# Side-chain swaps in a minibinder against a Sphingomonadaceae DUF3617 protein

The target is a DUF3617 domain-containing protein from Sphingomonadaceae.

Target sequence: MHPATLIAIPAASLLLASAAAPPRAGQWISTATIVDVSAPGMPAGAVAMMKGKPRSHSYCLTQKQVEEAPEEMFRQTEGQCQYKKFDMAGGKLDSVAVCTGGMGKMDMTMTGTYDATSYQSHNVMRFSGPQGSMTMTAHVTGKRTGNC

Starting binder: SKFKKKFLKFLKSNNILDFLREVYKALKEYRSDIASSVSSGSSSSSALDIAFGVAMLTAIEALEELIEEAEDDD

Predicted structure:
Amino acid sequence: MHPATLIAIPAASLLLASAAAPPRAGQWISTATIVDVSAPGMPAGAVAMMKGKPRSHSYCLTQKQVEEAPEEMFRQTEGQCQYKKFDMAGGKLDSVAVCTGGMGKMDMTMTGTYDATSYQSHNVMRFSGPQGSMTMTAHVTGKRTGNC
Amino acid sequence: SKFKKKFLKFLKSNNILDFLREVYKALKEYRSDIASSVSSGSSSSSALDIAFGVAMLTAIEALEELIEEAEDDD
């Protein structure tokens, strides 16, 4: 007697186990805006002049770049810059990088979301140096527009 | 207009402009090291590392425009 055990593996469960795809290779346009600037003694007018202007950059994302580990970005800095955290899973990105050199310390954080054809992020850049500190926050969006 | 001009003169006559130049130089140094790594062809950034680079480039451009405007306000 064969036990008629129906192992129903729902196809939806297998599809839900798939991670969100990383951004695909191709032509991209990214648009970034400074949304906040904070520094001791900075006049409100200087802050206002830095904020709010969207700036766009177009680039070709190659398949090699899609496949590279994130640590490759900082390899040539000879240890001046390091990721302290880089989590990319389920369409969410959360990372922390620190640079330390003769110019001062830069703490950088990035949080955001992505799929195969788009991303958005909030990037915080904190500089600490001999004359004081400054924090700049940017909002970044990216969209794939086609092939290169 | 004259509020902007008076404000830019204030910025120029204080240590704030020197501090902005310091931040600008630091950002360019770290961004240049990353760009040099990519252009050498020995490594490349991941797709999401490019968002870091774009944010840094945007901050560099915003600082450069402010510094240049303060320097050219004569």

All structures and binding outcomes here are computed predictions, and none comes from an experiment.

## 1. K4→R + V38→R

In the starting binder, the first parent, K4 rests against target M49 and V38 grazes target Q65. With arginine at both positions, predicted affinity is essentially unchanged, and the parent stays. R4 still meets M49, while R38 finds no lasting partner.

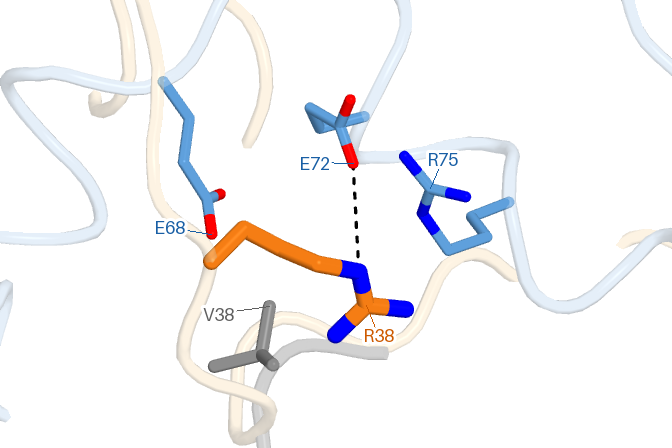
V38→R near target E68, E72 and R75, with the old binder overlaid on the new pose, the old side chain gray, the new one orange and target residues blue. Here and below, any dashes link polar atoms that lie close in one sampled model; the text counts only contacts that most of the models share.

## 2. L11→M + E69→D

Binder L11 touches target P43 and A46, and binder E69 lies along target M49. The design is predicted to bind about as well as the parent and is set aside. M11 keeps only A46 and the shorter D69 leaves the target, suggesting that the lost contacts contribute little.

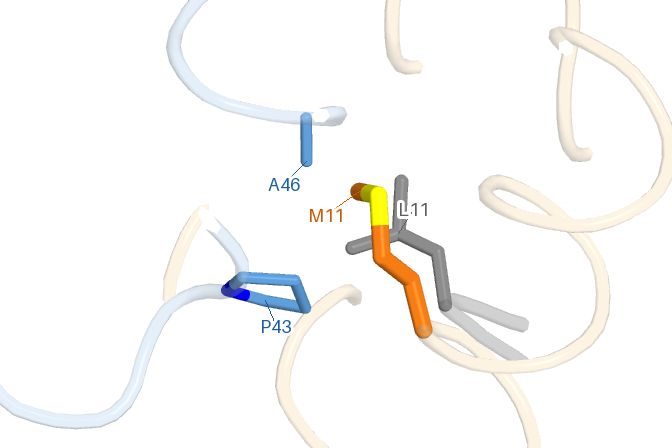
L11→M beside target P43 and A46.

## 3. E22→S

E22, in the binder's second helix, contacts target F127 and Q131. The modelled interaction holds steady, so the parent is retained. Serine only brushes target M103 and Q131, but the backbone of binder F19 gains a hydrogen bond to Q131, which may compensate.

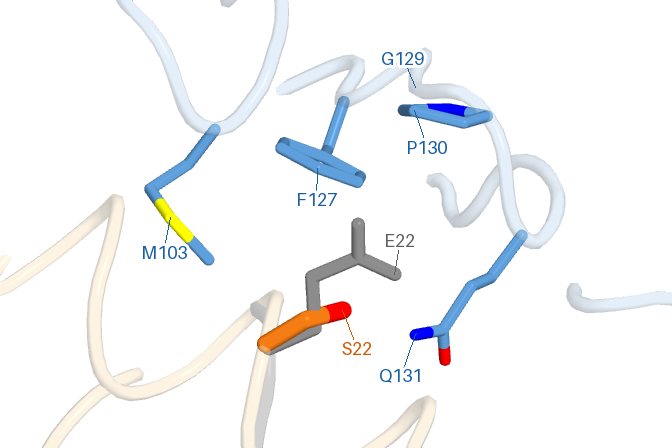
E22→S with target M103, F127 and Q131.

## 4. I50→A

I50, in the binder's third helix, leans on target Y59. The swap brings neither a predicted gain nor a loss and is not kept. Alanine still reaches Y59, so the branched side chain seems dispensable.

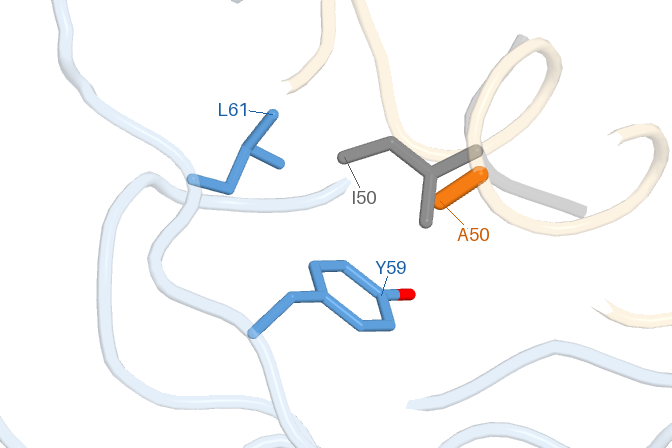
I50→A next to target Y59 and L61.

## 5. L20→D + F52→Y

Binder L20 contacts target M42 and M134, while binder F52 sits among target M73, Y83, A97, M108 and M110. This design is expected to be a weaker binder and is dropped. Its placement on the target is too uncertain to assign contacts. Both swaps bring polar groups into greasy surroundings, and either could be responsible.

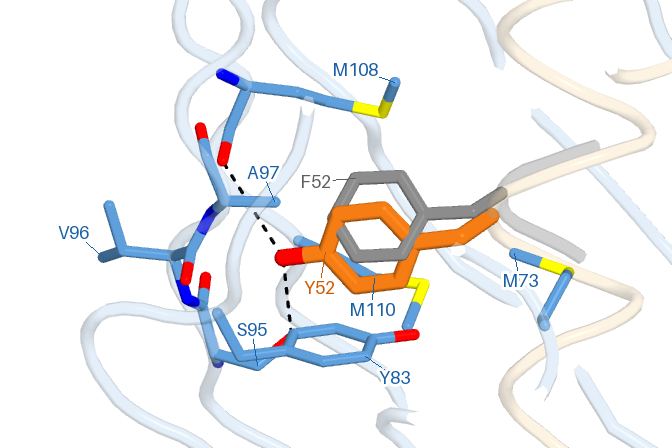
F52→Y among target M73, Y83, A97, M108 and M110.

## 6. A55→L

Binder A55 faces N123 and M125 on the target's strands. Predicted affinity is lower with leucine, and the parent stands. L55 meets the same residues, but binder L20 and V23 lose target M134, and binder E22 loses target F127. The added bulk probably disturbs how the neighbouring helix seats.

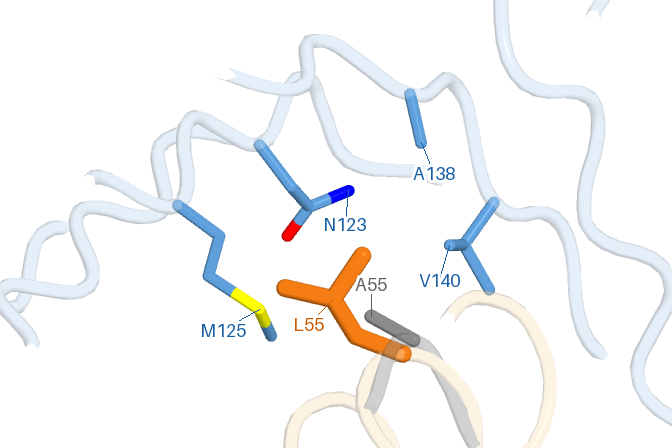
A55→L facing target N123, M125, A138 and V140.

## 7. F19→L

The ring of binder F19 spans target F127, Q131, G132, S133 and M134. The swap gives a predicted gain, and this design becomes the parent. L19 contacts just Q131 and G132, while binder E22 gains a hydrogen bond to the Q131 backbone. A smaller side chain may let this target loop settle against the helix, although contacts lost elsewhere leave the explanation uncertain.

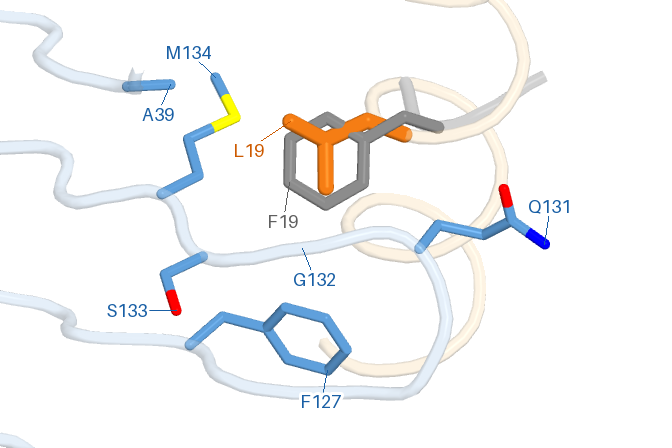
F19→L beside target F127 and Q131 through M134.

## 8. L20→H

In the new parent, L20 lies against target M134. The design is predicted to bind far worse and is discarded. Histidine scarcely reaches M134, and the binder shifts, rearranging the contacts of its first helix. A polar ring likely suits this methionine-rich patch poorly, which would also fit the earlier result with aspartate here.

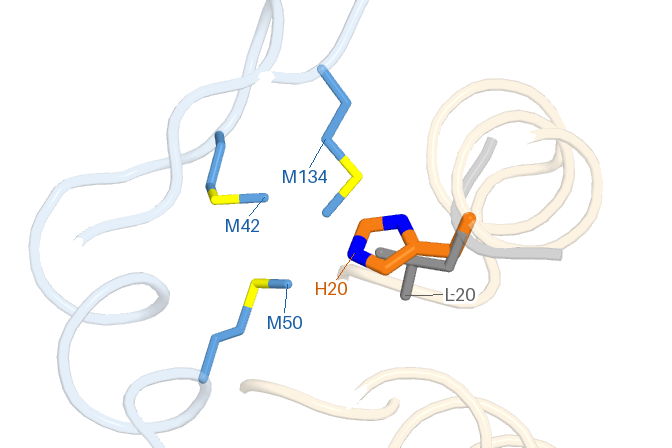
L20→H near target M42, M50 and M134.

## 9. E61→R

Binder E61 forms a salt bridge with target R55. Reversing its charge causes a large predicted loss, so the parent is kept. R61 still lies against R55, but the salt bridge is gone. Replacing an attraction with adjacent positive charges is the likely cause.

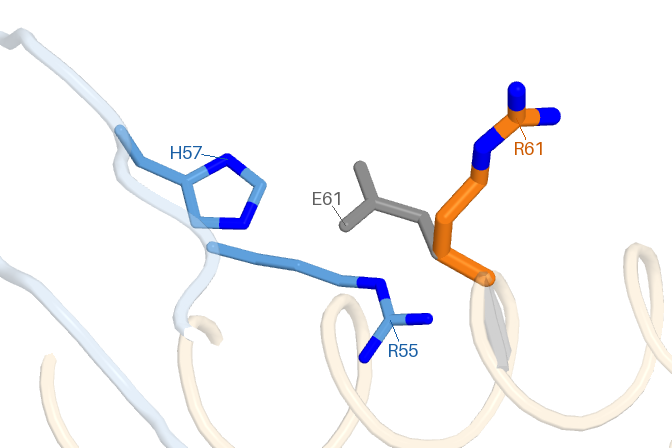
E61→R with target R55 and H57.

## 10. E22→P

Binder E22 now touches target F127 and Q131 and hydrogen-bonds to the Q131 backbone. The modelled interaction gets much weaker, and the swap is rejected. The binder moves, leaving P22 only grazing target Q80 and breaking the hydrogen bond from binder Y30 to the backbone of target G101. Since serine was tolerated in the earlier parent, proline's disruption of the helix probably matters more than losing glutamate.

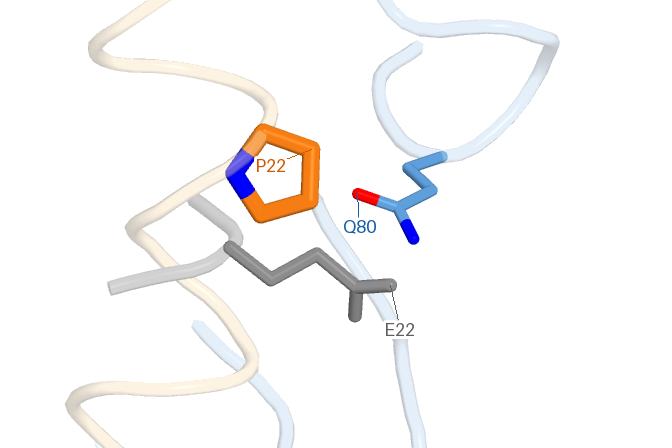
E22→P near target Q80, with the old binder overlaid on the new pose.

## 11. I34→R + A55→Y

Binder I34 contacts target F74 and C81, and binder A55 sits against target N123 and M125. Predicted affinity is far lower, and neither swap is kept. R34 forms a salt bridge with target E68 but also approaches the positive R75. Y55 reaches target A138 and hydrogen-bonds to the backbone of M125 and M136, while binder A59 loses M125. Crowding at position 55 would echo the leucine result, though R34 may share the blame.

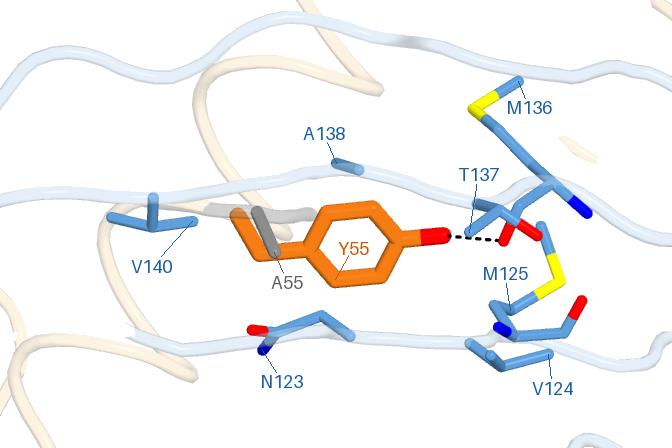
A55→Y among target N123, M125, M136 and A138.

## 12. S43→Q + A55→E

S43, in a binder loop, lightly touches target E68 and M73, while binder A55 again faces target N123 and M125. The pair gives a predicted loss and is dropped. Q43 only skims E68. E55 hydrogen-bonds to N123, but binder A59 loses M125 and binder L63 loses target M136. A long, charged side chain plausibly fits poorly here, although its effect is not isolated.

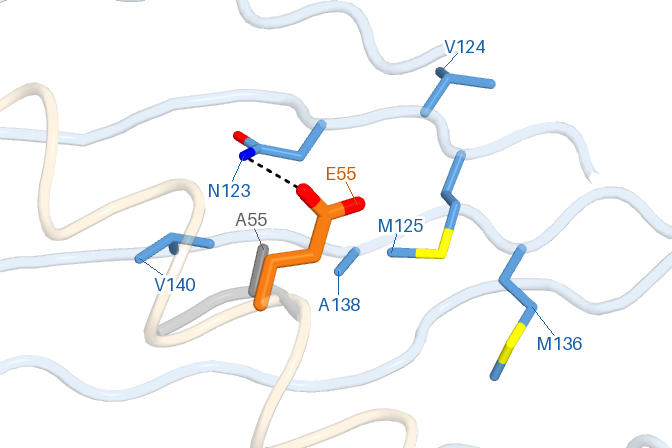
E55 from the A55→E swap, with target N123, M125 and M136.

## 13. S45→I + A51→N

Binder loop residue S45 brushes target L61, Q65 and E68, and binder A51 contacts target Y119. The design is expected to be a stronger binder and becomes the parent. I45 makes only faint contact with Q65, whereas N51 reaches target M110 and hydrogen-bonds to Y119. Binder E29 and D33 also gain hydrogen bonds to target Q80. These polar contacts may explain the gain, but neither swap can be credited alone.

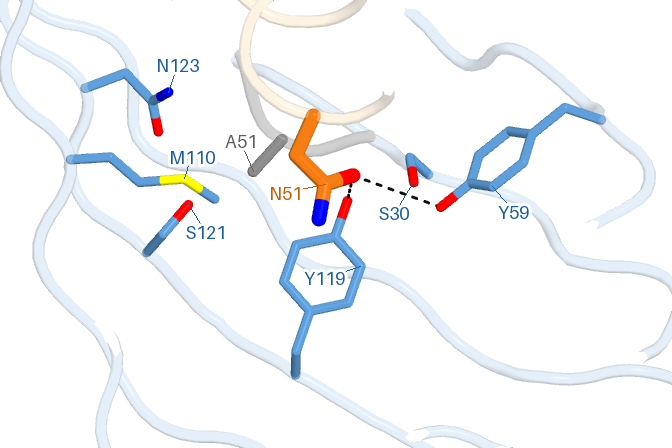
A51→N with target M110, Y119 and S121.

## 14. F7→T

F7, in the binder's first helix, covers target P43, G45, A46 and M49. The modelled interaction gets stronger, and this design is carried forward as the parent. Threonine keeps only G45 and A46, while binder I16 picks up target G41. A smaller residue may fit more easily against the start of this target helix, though the contacts do not clearly account for the gain.

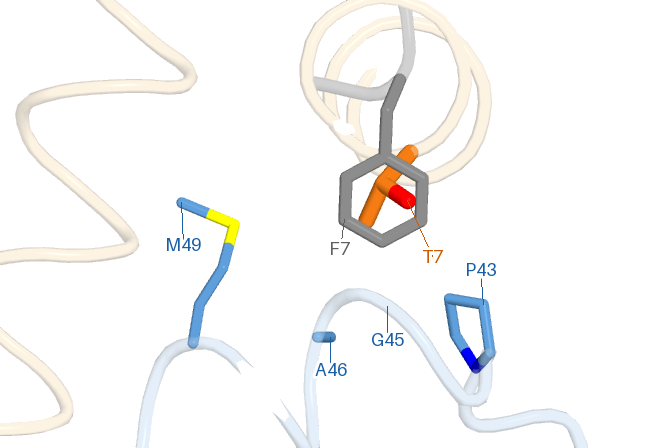
F7→T against target P43, G45, A46 and M49.

## 15. I50→H + A55→S

Binder I50 rests on target Y59, and binder A55 on target N123 and M125. Predicted affinity stays level, as does the choice of parent. H50 keeps Y59, and S55 keeps both partners while adding a hydrogen bond to N123. Serine is probably small enough to fit where leucine, tyrosine and glutamate appear not to.

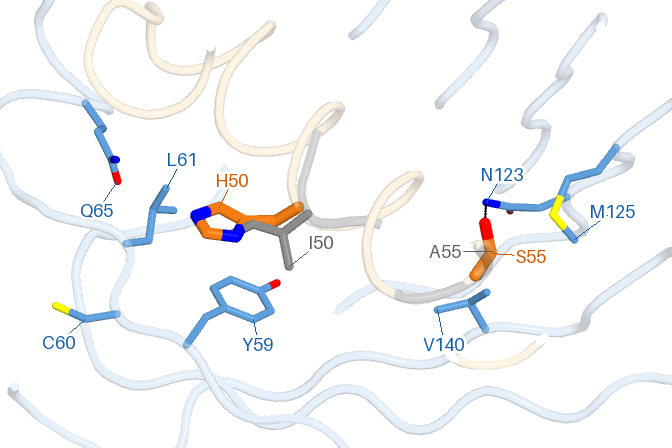
A55→S and I50→H with target Y59, N123 and M125.

## 16. L27→F + I50→H

Binder L27 touches target M106, and binder I50 touches target Y59. The design is predicted to bind much like the parent and is not adopted. H50 again keeps Y59, and F27 extends to target M125 and F127. However, binder Y30 loses target T100 and G101, and binder D49 loses target M73, which may offset the added packing.

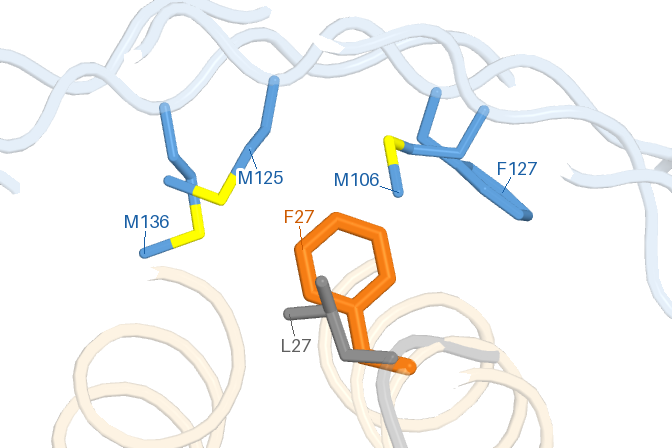
L27→F among target M106, M125, F127 and M136.

## The best design and what the target favors

Design 14 is the best overall, carrying F7→T + F19→L + S45→I + A51→N. It is predicted to bind far better than the starting binder, with a confidently modelled interface.

Final binder: SKFKKKTLKFLKSNNILDLLREVYKALKEYRSDIASSVSSGSSSISALDINFGVAMLTAIEALEELIEEAEDDD

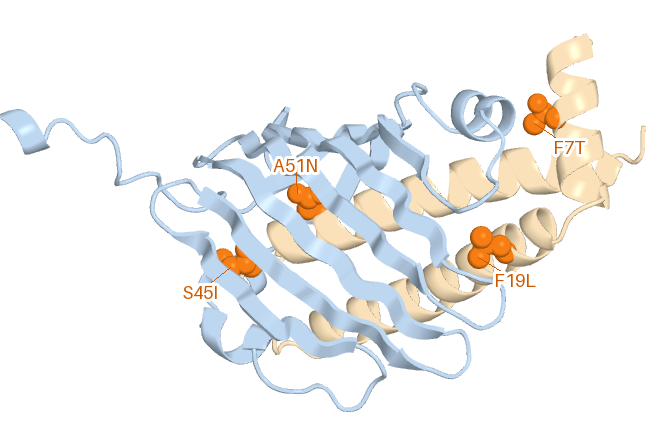
The whole final complex, with the target pale blue, the binder pale orange and side chains that differ from the start as orange spheres.

The predictions favor a largely hydrophobic binder face against this methionine-rich target. Binder L20 should stay nonpolar beside target M134, and E61 acidic opposite target R55. Binder F52, among target Y83, A97, M108 and M110, is safest as phenylalanine, though it was never varied alone. Binder Y30, D49 and E65 supply further polar contacts to the target's G101 and G104 backbone, Y83, and K53 and R55, respectively, but remain untested.

Elsewhere, the predictions favor modest size: threonine over phenylalanine at binder position 7, leucine over phenylalanine at 19, and alanine or serine at 55. Asparagine at 51, which hydrogen-bonds to target S121 in the final model, is favored together with isoleucine at 45. Position 50 accepts small, branched or aromatic side chains.

The changes to avoid are proline at binder position 22, polar residues at 20, positive charge at 61 and bulk at 55. Extra contacts alone do not reliably raise predicted affinity.